Designing a nanobody against a DUF2249 domain protein

The target is a DUF2249 domain-containing protein from Roseateles.

Target sequence: MAELCLQGLDDCAAHERLLARFDALPLGHSLDLLAADDPQPLFFQLASARPGQFDWRYLEQGPTLWRVRLLRLAEAPPRPCQESCPCSLRGDR

Starting nanobody, numbered sequentially along the chain: QVQLVESGGGLVQAGDSLRLSCAASGLLSRIYQVGWFRQAPGREREFVASINNGGRTKYGTDSVKGRFAISRDNAKNTMYLQMNSLKPEDTAVYYCAAASLTAGRLGPVYWGQGTQVTVSS

Here is the predicted structure of the unmutated complex.
């Protein structure tokens, strides 16, 4: 199981590492995030950077260990952003 | 399905305060996490603030920390962004976002349509 430990990382390092590790995941594969506190701020940051591309599921919810299973979706559903905001503009791909 | 509508934007002068509201239809009390984002012309959408169901807040940049305050009022199905000491660089369209937690799963994200904030010098 692929894991990313967030303990000891500041917010900038955690976000950069998460994006790098997420983008390297094969489609349909998972990455477990491990943290000493709730990593919920990273959820919104990833949702903004990679909209519709992942599933976020808490497997452990503290108090001393938080574990999130982050699944890279094999295919994102079609989005209405083609009308005025194409999805590709948000992903920088 | 949650629908979010932002309001409270407008044209203000540098140094002014402004309070944005995000009214949710339906299920705000089931929303685990709410947040605000902003997008200036020609720039990518930027994270501003979030608050979870336990009241824990996070702010995106040092420039907003200490000036902006996110809050939520589940009884009124509304979330707020209080913006103090506004600067011209805060000019953007502000979007609210929400995610629910169901059986340990967070998401999907619901986005509002945006409200314009313009800060003149």
């Amino acid at each position: 199981m692929a894991e990313l430990c967030l303990q000891g990382l500041d917010d900038c390092a955690a976000h950069e590492r998460l994006l790098a590790r997420f983008d390297a995941l094969p489609l349909g594969h998972s990455l477990d995030l491990l943290a000493a506190d709730d990593p919920q701020p990273l959820f919104f940051q990833l949702a903004s950077a990679r909209p519709g591309q992942f599933d976020w599921r808490y497997l452990e919810q503290g108090p001393t260990l938080w574990r999130v299973r982050l699944l890279r979706l094999a295919e994102a559903p079609p989005r209405p952003c083609q009308e005025s905001c194409p999805c590709s503009l948000r992903g920088d791909r | 399905q949650v629908q979010l509508v932002e309001s409270g934007g407008g044209l203000v002068q540098a140094g002014d305060s402004l309070r944005l509201s995000c009214a949710a239809s339906g299920l705000l009390s089931r929303i685990y996490q709410v947040g605000w984002f902003r997008q200036a012309p020609g720039r990518e959408r930027e994270f501003v603030a979030s608050i979870n169901n336990g009241g824990r807040t996070k702010y995106g940049t040092d420039s907003v920390k200490g000036r902006f305050a996110i809050s939520r009022d589940n009884a009124k199905n509304t979330m707020y962004l209080q913006m103090n000491s506004l600067k011209p660089e805060d000019t953007a369209v502000y979007y609210c976002a929400a995610a629910s937690l169901t059986a340990g799963r967070l998401g999907p994200v619901y986005w509002g349509q945006g409200t314009q904030v313009t800060v003149s010098s």

All structures and binding outcomes described here were computed, not measured.

The first step, G107L in the nanobody's CDR3, left predicted binding about the same. Glycine had only grazed the target's F43, and leucine came no further into contact despite its larger side chain. The starting design remained the baseline.

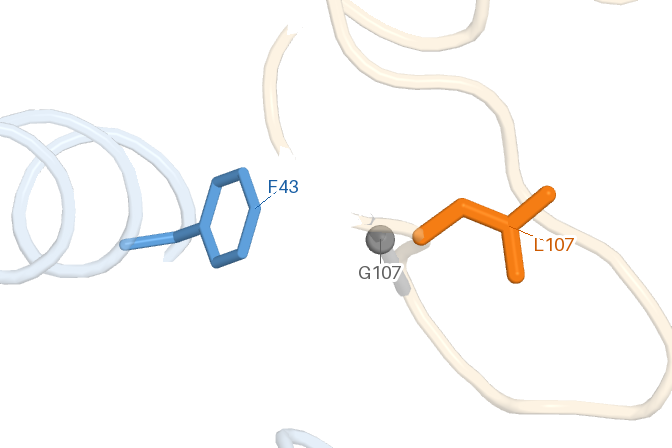
G107L beside target F43, with the old side chain in gray, the new one in orange and the target in blue. Here and below, any dashes link polar atoms that lie close in one sampled model; the text goes by what most predictions agree on, which may be fewer bonds.

Next came R56W in CDR2, which was predicted to bind better. Arginine had formed a salt bridge with the target's D37. Tryptophan gave that up, packing against D37 and target W66 while its backbone hydrogen-bonded to target Q40. Nearby nanobody residues joined in: S50 packed on Q40, the I51 backbone hydrogen-bonded to it, and N52 hydrogen-bonded to target D38. A broad aromatic ring probably seated the loop better than a flexible charged chain had. This design became the baseline.

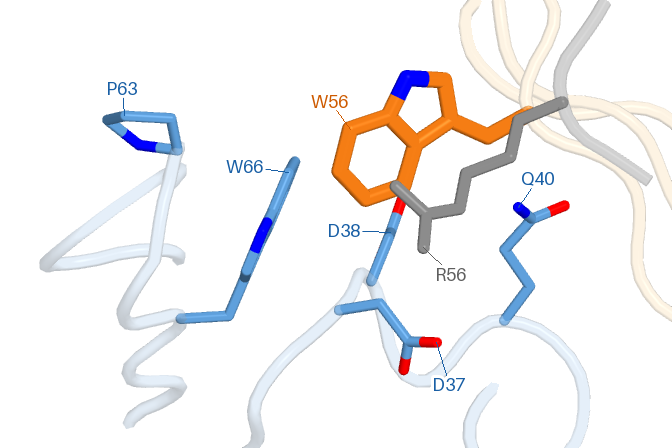
R56W with target residues D37, D38, Q40, P63 and W66.

K58R, also in CDR2, made little difference to the prediction. Lysine had paired with the target's D37 and rested against Q40 and P41. Arginine kept the packing, moved the salt bridge to target D11 and hydrogen-bonded to the backbone of target D38. Either positive side chain could evidently find an acidic partner here, and lysine stayed.

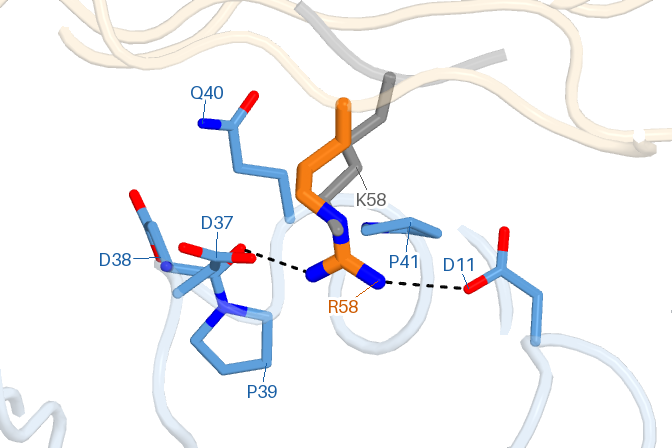
K58R among target residues D11, D37, D38, Q40 and P41.

With V34M in CDR1, the design came out behind in the prediction. Both residues merely brushed the target's F44, but elsewhere the nanobody's I51 lost its backbone hydrogen bond to target Q40, and its W56 came away from target D37. This position usually points into a nanobody's core, so the longer methionine may have nudged CDR2 out of place. Valine was retained.

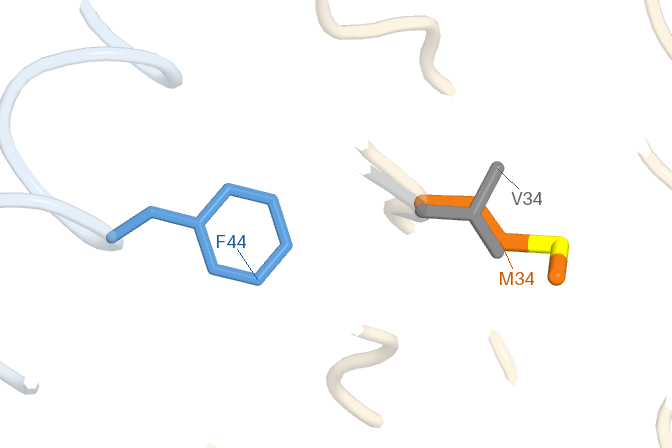
V34M near target F44.

The CDR3 substitution V109I was predicted to bind worse. Isoleucine lay against the same target residues as valine: F43, F44 and A47. The losses were further away, where the nanobody's Y32 stopped packing on target Y58 and its Q33 and S50 lost hydrogen bonds to target Q40. One extra methyl group in a snug spot may have shifted the whole nanobody. The baseline was unchanged.

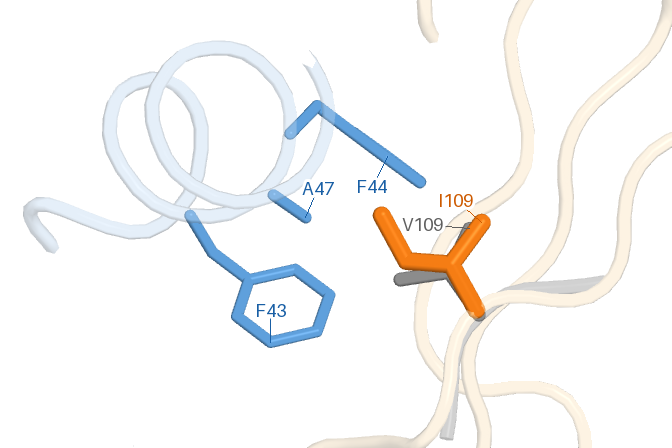
V109I against target residues F43, F44 and A47.

I51Y in CDR2 came out roughly level in the prediction. This position hydrogen-bonded to the target's Q40 through its backbone, which tyrosine could do as well as isoleucine. The ring added no contact, and the nanobody's Y32 lost its packing on target Y58. Isoleucine stayed.

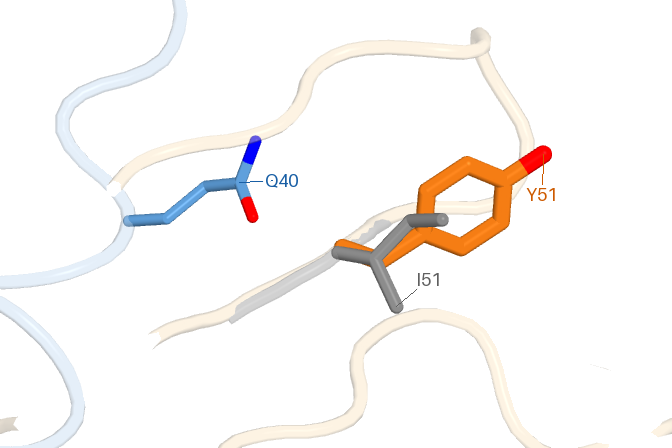
I51Y beside target Q40.

Back in CDR3, G104V fell behind the baseline in the prediction. Valine preserved glycine's backbone-to-backbone hydrogen bond with the target's Y58 and added packing on R57 and Y58, while nanobody W111 reached target S48. In CDR2, however, I51 lost its hydrogen bond to target Q40 and the nanobody's W56 lost contact with target W66. Fitting a branched side chain against this target strand may have pulled the CDR2 side loose, and the substitution was dropped.

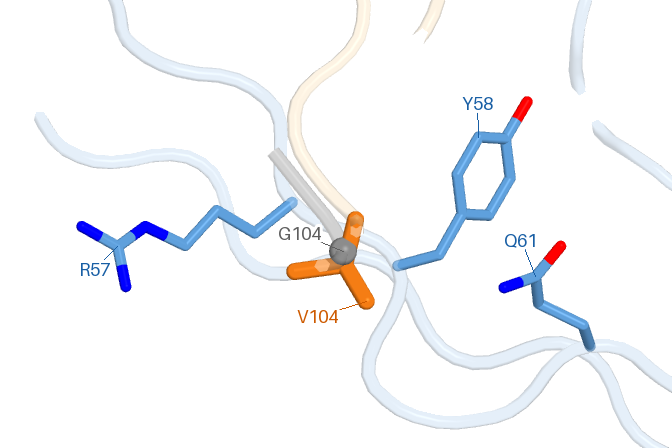
G104V with target residues R57, Y58 and Q61.

Predicted binding hardly moved with T57R in the nanobody's CDR2. Threonine and arginine each made only glancing contact with the target's Q40, and the new charge formed no salt bridge. The baseline kept threonine.

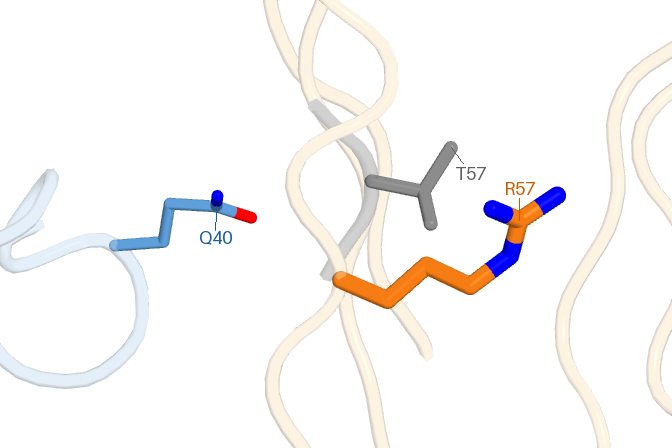
T57R near target Q40.

The following step, L101Y in CDR3, gave a design predicted to bind worse. Tyrosine packed on the target's Y58, as leucine had, and added a hydrogen bond to target Q61. These contacts do not explain the setback, though they show that an extra hydrogen bond need not improve a design. Leucine was kept.

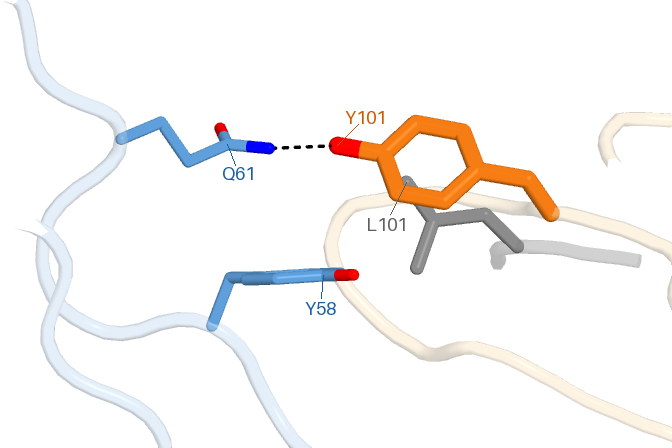
L101Y with target residues Y58 and Q61.

Q33L in CDR1 came out ahead in the prediction. Glutamine had packed on the target's Q40 and F44 and hydrogen-bonded to the Q40 backbone. Leucine lost that bond but extended the packing to target F43, and the nanobody's framework residue E44 also met target R90. The adjacent phenylalanines form a hydrophobic patch, which plausibly suited a nonpolar side chain better than a polar amide. The baseline now carried R56W and Q33L.

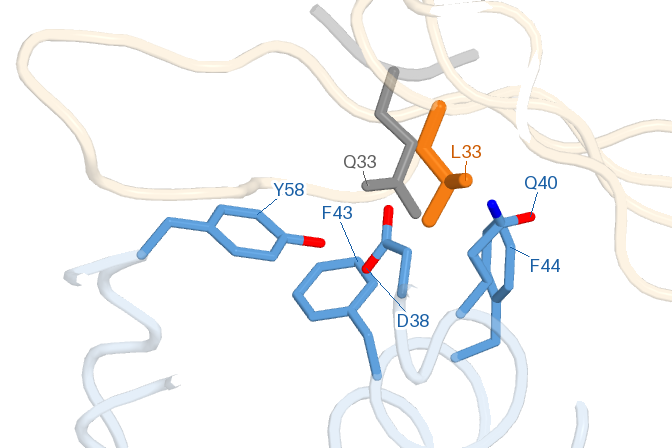
Q33L with target residues D38, Q40, F43, F44 and Y58.

L106I in CDR3 was predicted to bind about as well as that baseline. Both isomers packed on the target's F43, W56 and Y58 and made a backbone-to-backbone hydrogen bond with target W56, although the contact between nanobody E44 and target R90 disappeared. This aromatic surface seemed to accept either branching pattern. Leucine remained.

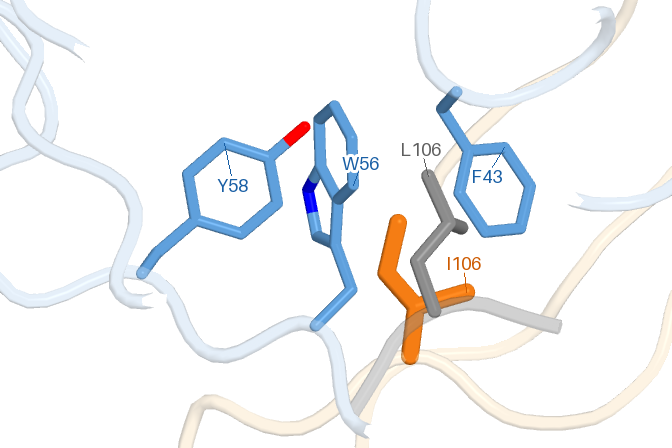
L106I against target residues F43, W56 and Y58.

The prediction was similarly unmoved by A103K in CDR3. Lysine kept alanine's backbone hydrogen bond to the target's R57, and its side chain found no partner. The nanobody's R105 stopped packing on target R57, and its E44 parted from target R90, at no clear cost. The substitution was not carried forward.

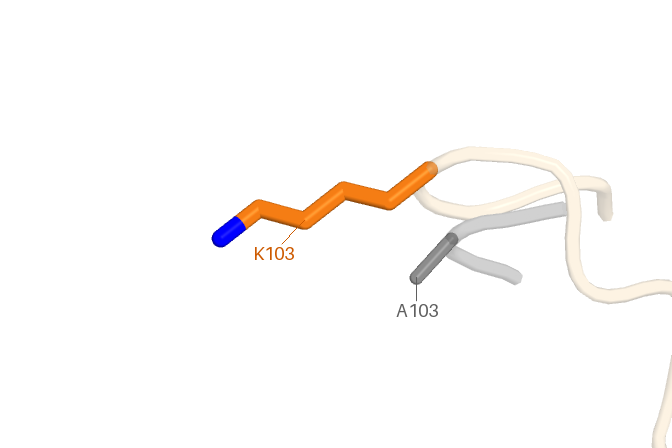
A103K, with no target residue close enough to be drawn.

Y32D in CDR1 was predicted to bind worse. Tyrosine had hydrogen-bonded to the target's D38 and packed on Y58, whereas aspartate held no lasting contact with the target. It was probably too short to span those residues, and its charge was a poor match for the acidic D38. New packing between nanobody V109 and target A47 did not compensate, so tyrosine stayed.

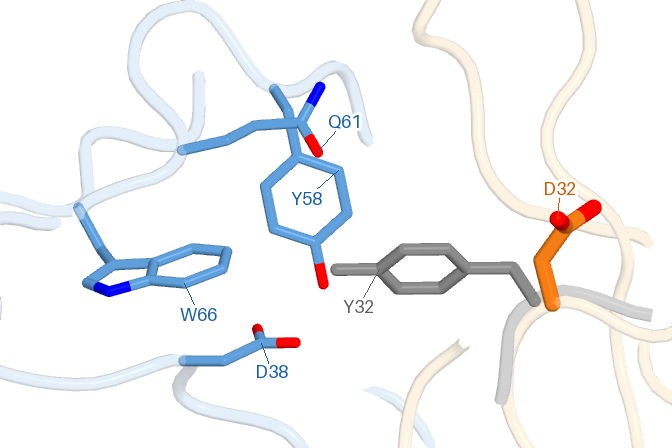
Y32D with target residues D38, Y58, Q61 and W66.

R105M in CDR3 finished about even in the prediction. Arginine had formed a salt bridge with the target's D55 but also sat near the like charge of target R57. Methionine packed on both while removing the attraction and the repulsion together, so the two effects may have cancelled. Nanobody E44 again lost touch with target R90. The baseline kept arginine.

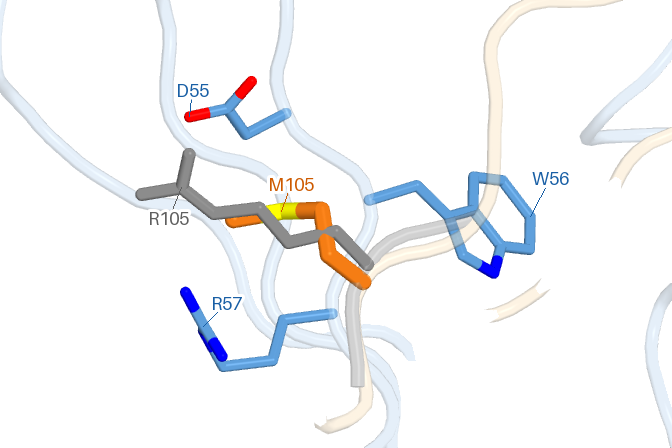
R105M beside target residues D55, W56 and R57.

With A103D in CDR3, the nanobody was predicted to bind better. Alanine's backbone hydrogen bond to the target's R57 was lost, and aspartate only skimmed that residue, so direct contacts do not account for the gain. A negative charge may have eased the repulsion between target R57 and nanobody R105. That reading is tentative, since lysine at this position had carried no clear penalty. A103D joined the baseline.

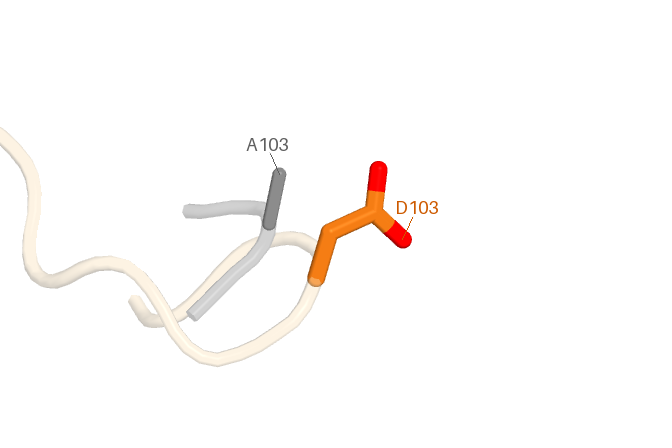
A103D, with no target residue near enough to be shown.

V109P in CDR3 brought no real change in predicted binding. Proline packed on the target's F43 and F44, like valine, and also on A47, while nanobody A97 gained contact with F44. Set beside the earlier isoleucine result, this suggested that the site tolerated compact nonpolar residues more readily than a longer one. Valine was retained.

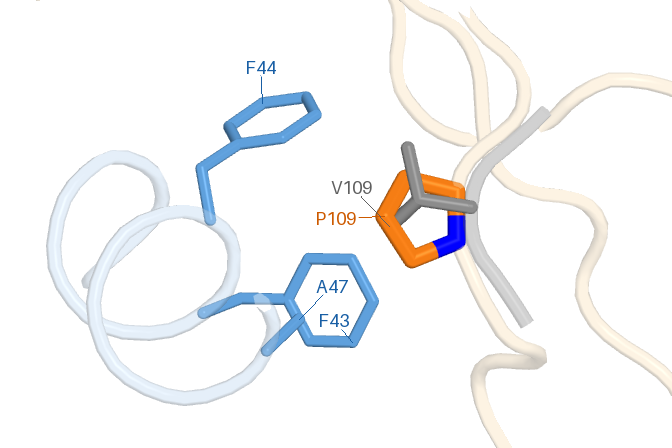
V109P against target residues F43, F44 and A47.

The best design carried Q33L, R56W and A103D. It was predicted to bind far better than the starting nanobody, and its interface was modelled with confidence.

Final sequence: QVQLVESGGGLVQAGDSLRLSCAASGLLSRIYLVGWFRQAPGREREFVASINNGGWTKYGTDSVKGRFAISRDNAKNTMYLQMNSLKPEDTAVYYCAAASLTDGRLGPVYWGQGTQVTVSS

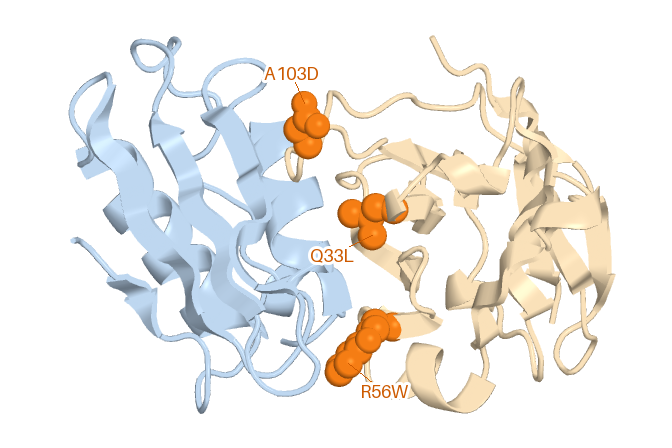
The final complex, with the target in pale blue, the nanobody in pale orange and the side chains that differ from the start as orange spheres.

On this target, the predictions favor nonpolar cover for the helical patch at F43 and F44. The nanobody supplied it through L33, F37, A99, L106 and V109, with leucine preferred to glutamine at 33, leucine or isoleucine accepted at 106, and valine or proline at 109. Around the target's D37, D38 and Q40, they favor a mix of packing and polar contacts: tryptophan at nanobody position 56, reaching target P63 and W66; lysine or arginine at 58; and hydrogen bonds from Y32, S50, N52 and the backbone of 51.

Along the target strand from D55 to Y58, the predictions favor backbone pairing through nanobody positions 104 and 106, with glycine at 104 and with L101 and Y32 resting on target Y58. Aspartate is favored at nanobody position 103, possibly for its charge, while the salt bridge from 105 appears dispensable. The changes to avoid are added bulk of the kind tried at nanobody positions 34, 101, 104 and 109, and a short acidic residue in place of Y32. Several of the bulkier residues kept their own contacts while loosening the hold on target Q40, so a substitution is best judged by its modelled effect on the whole interface.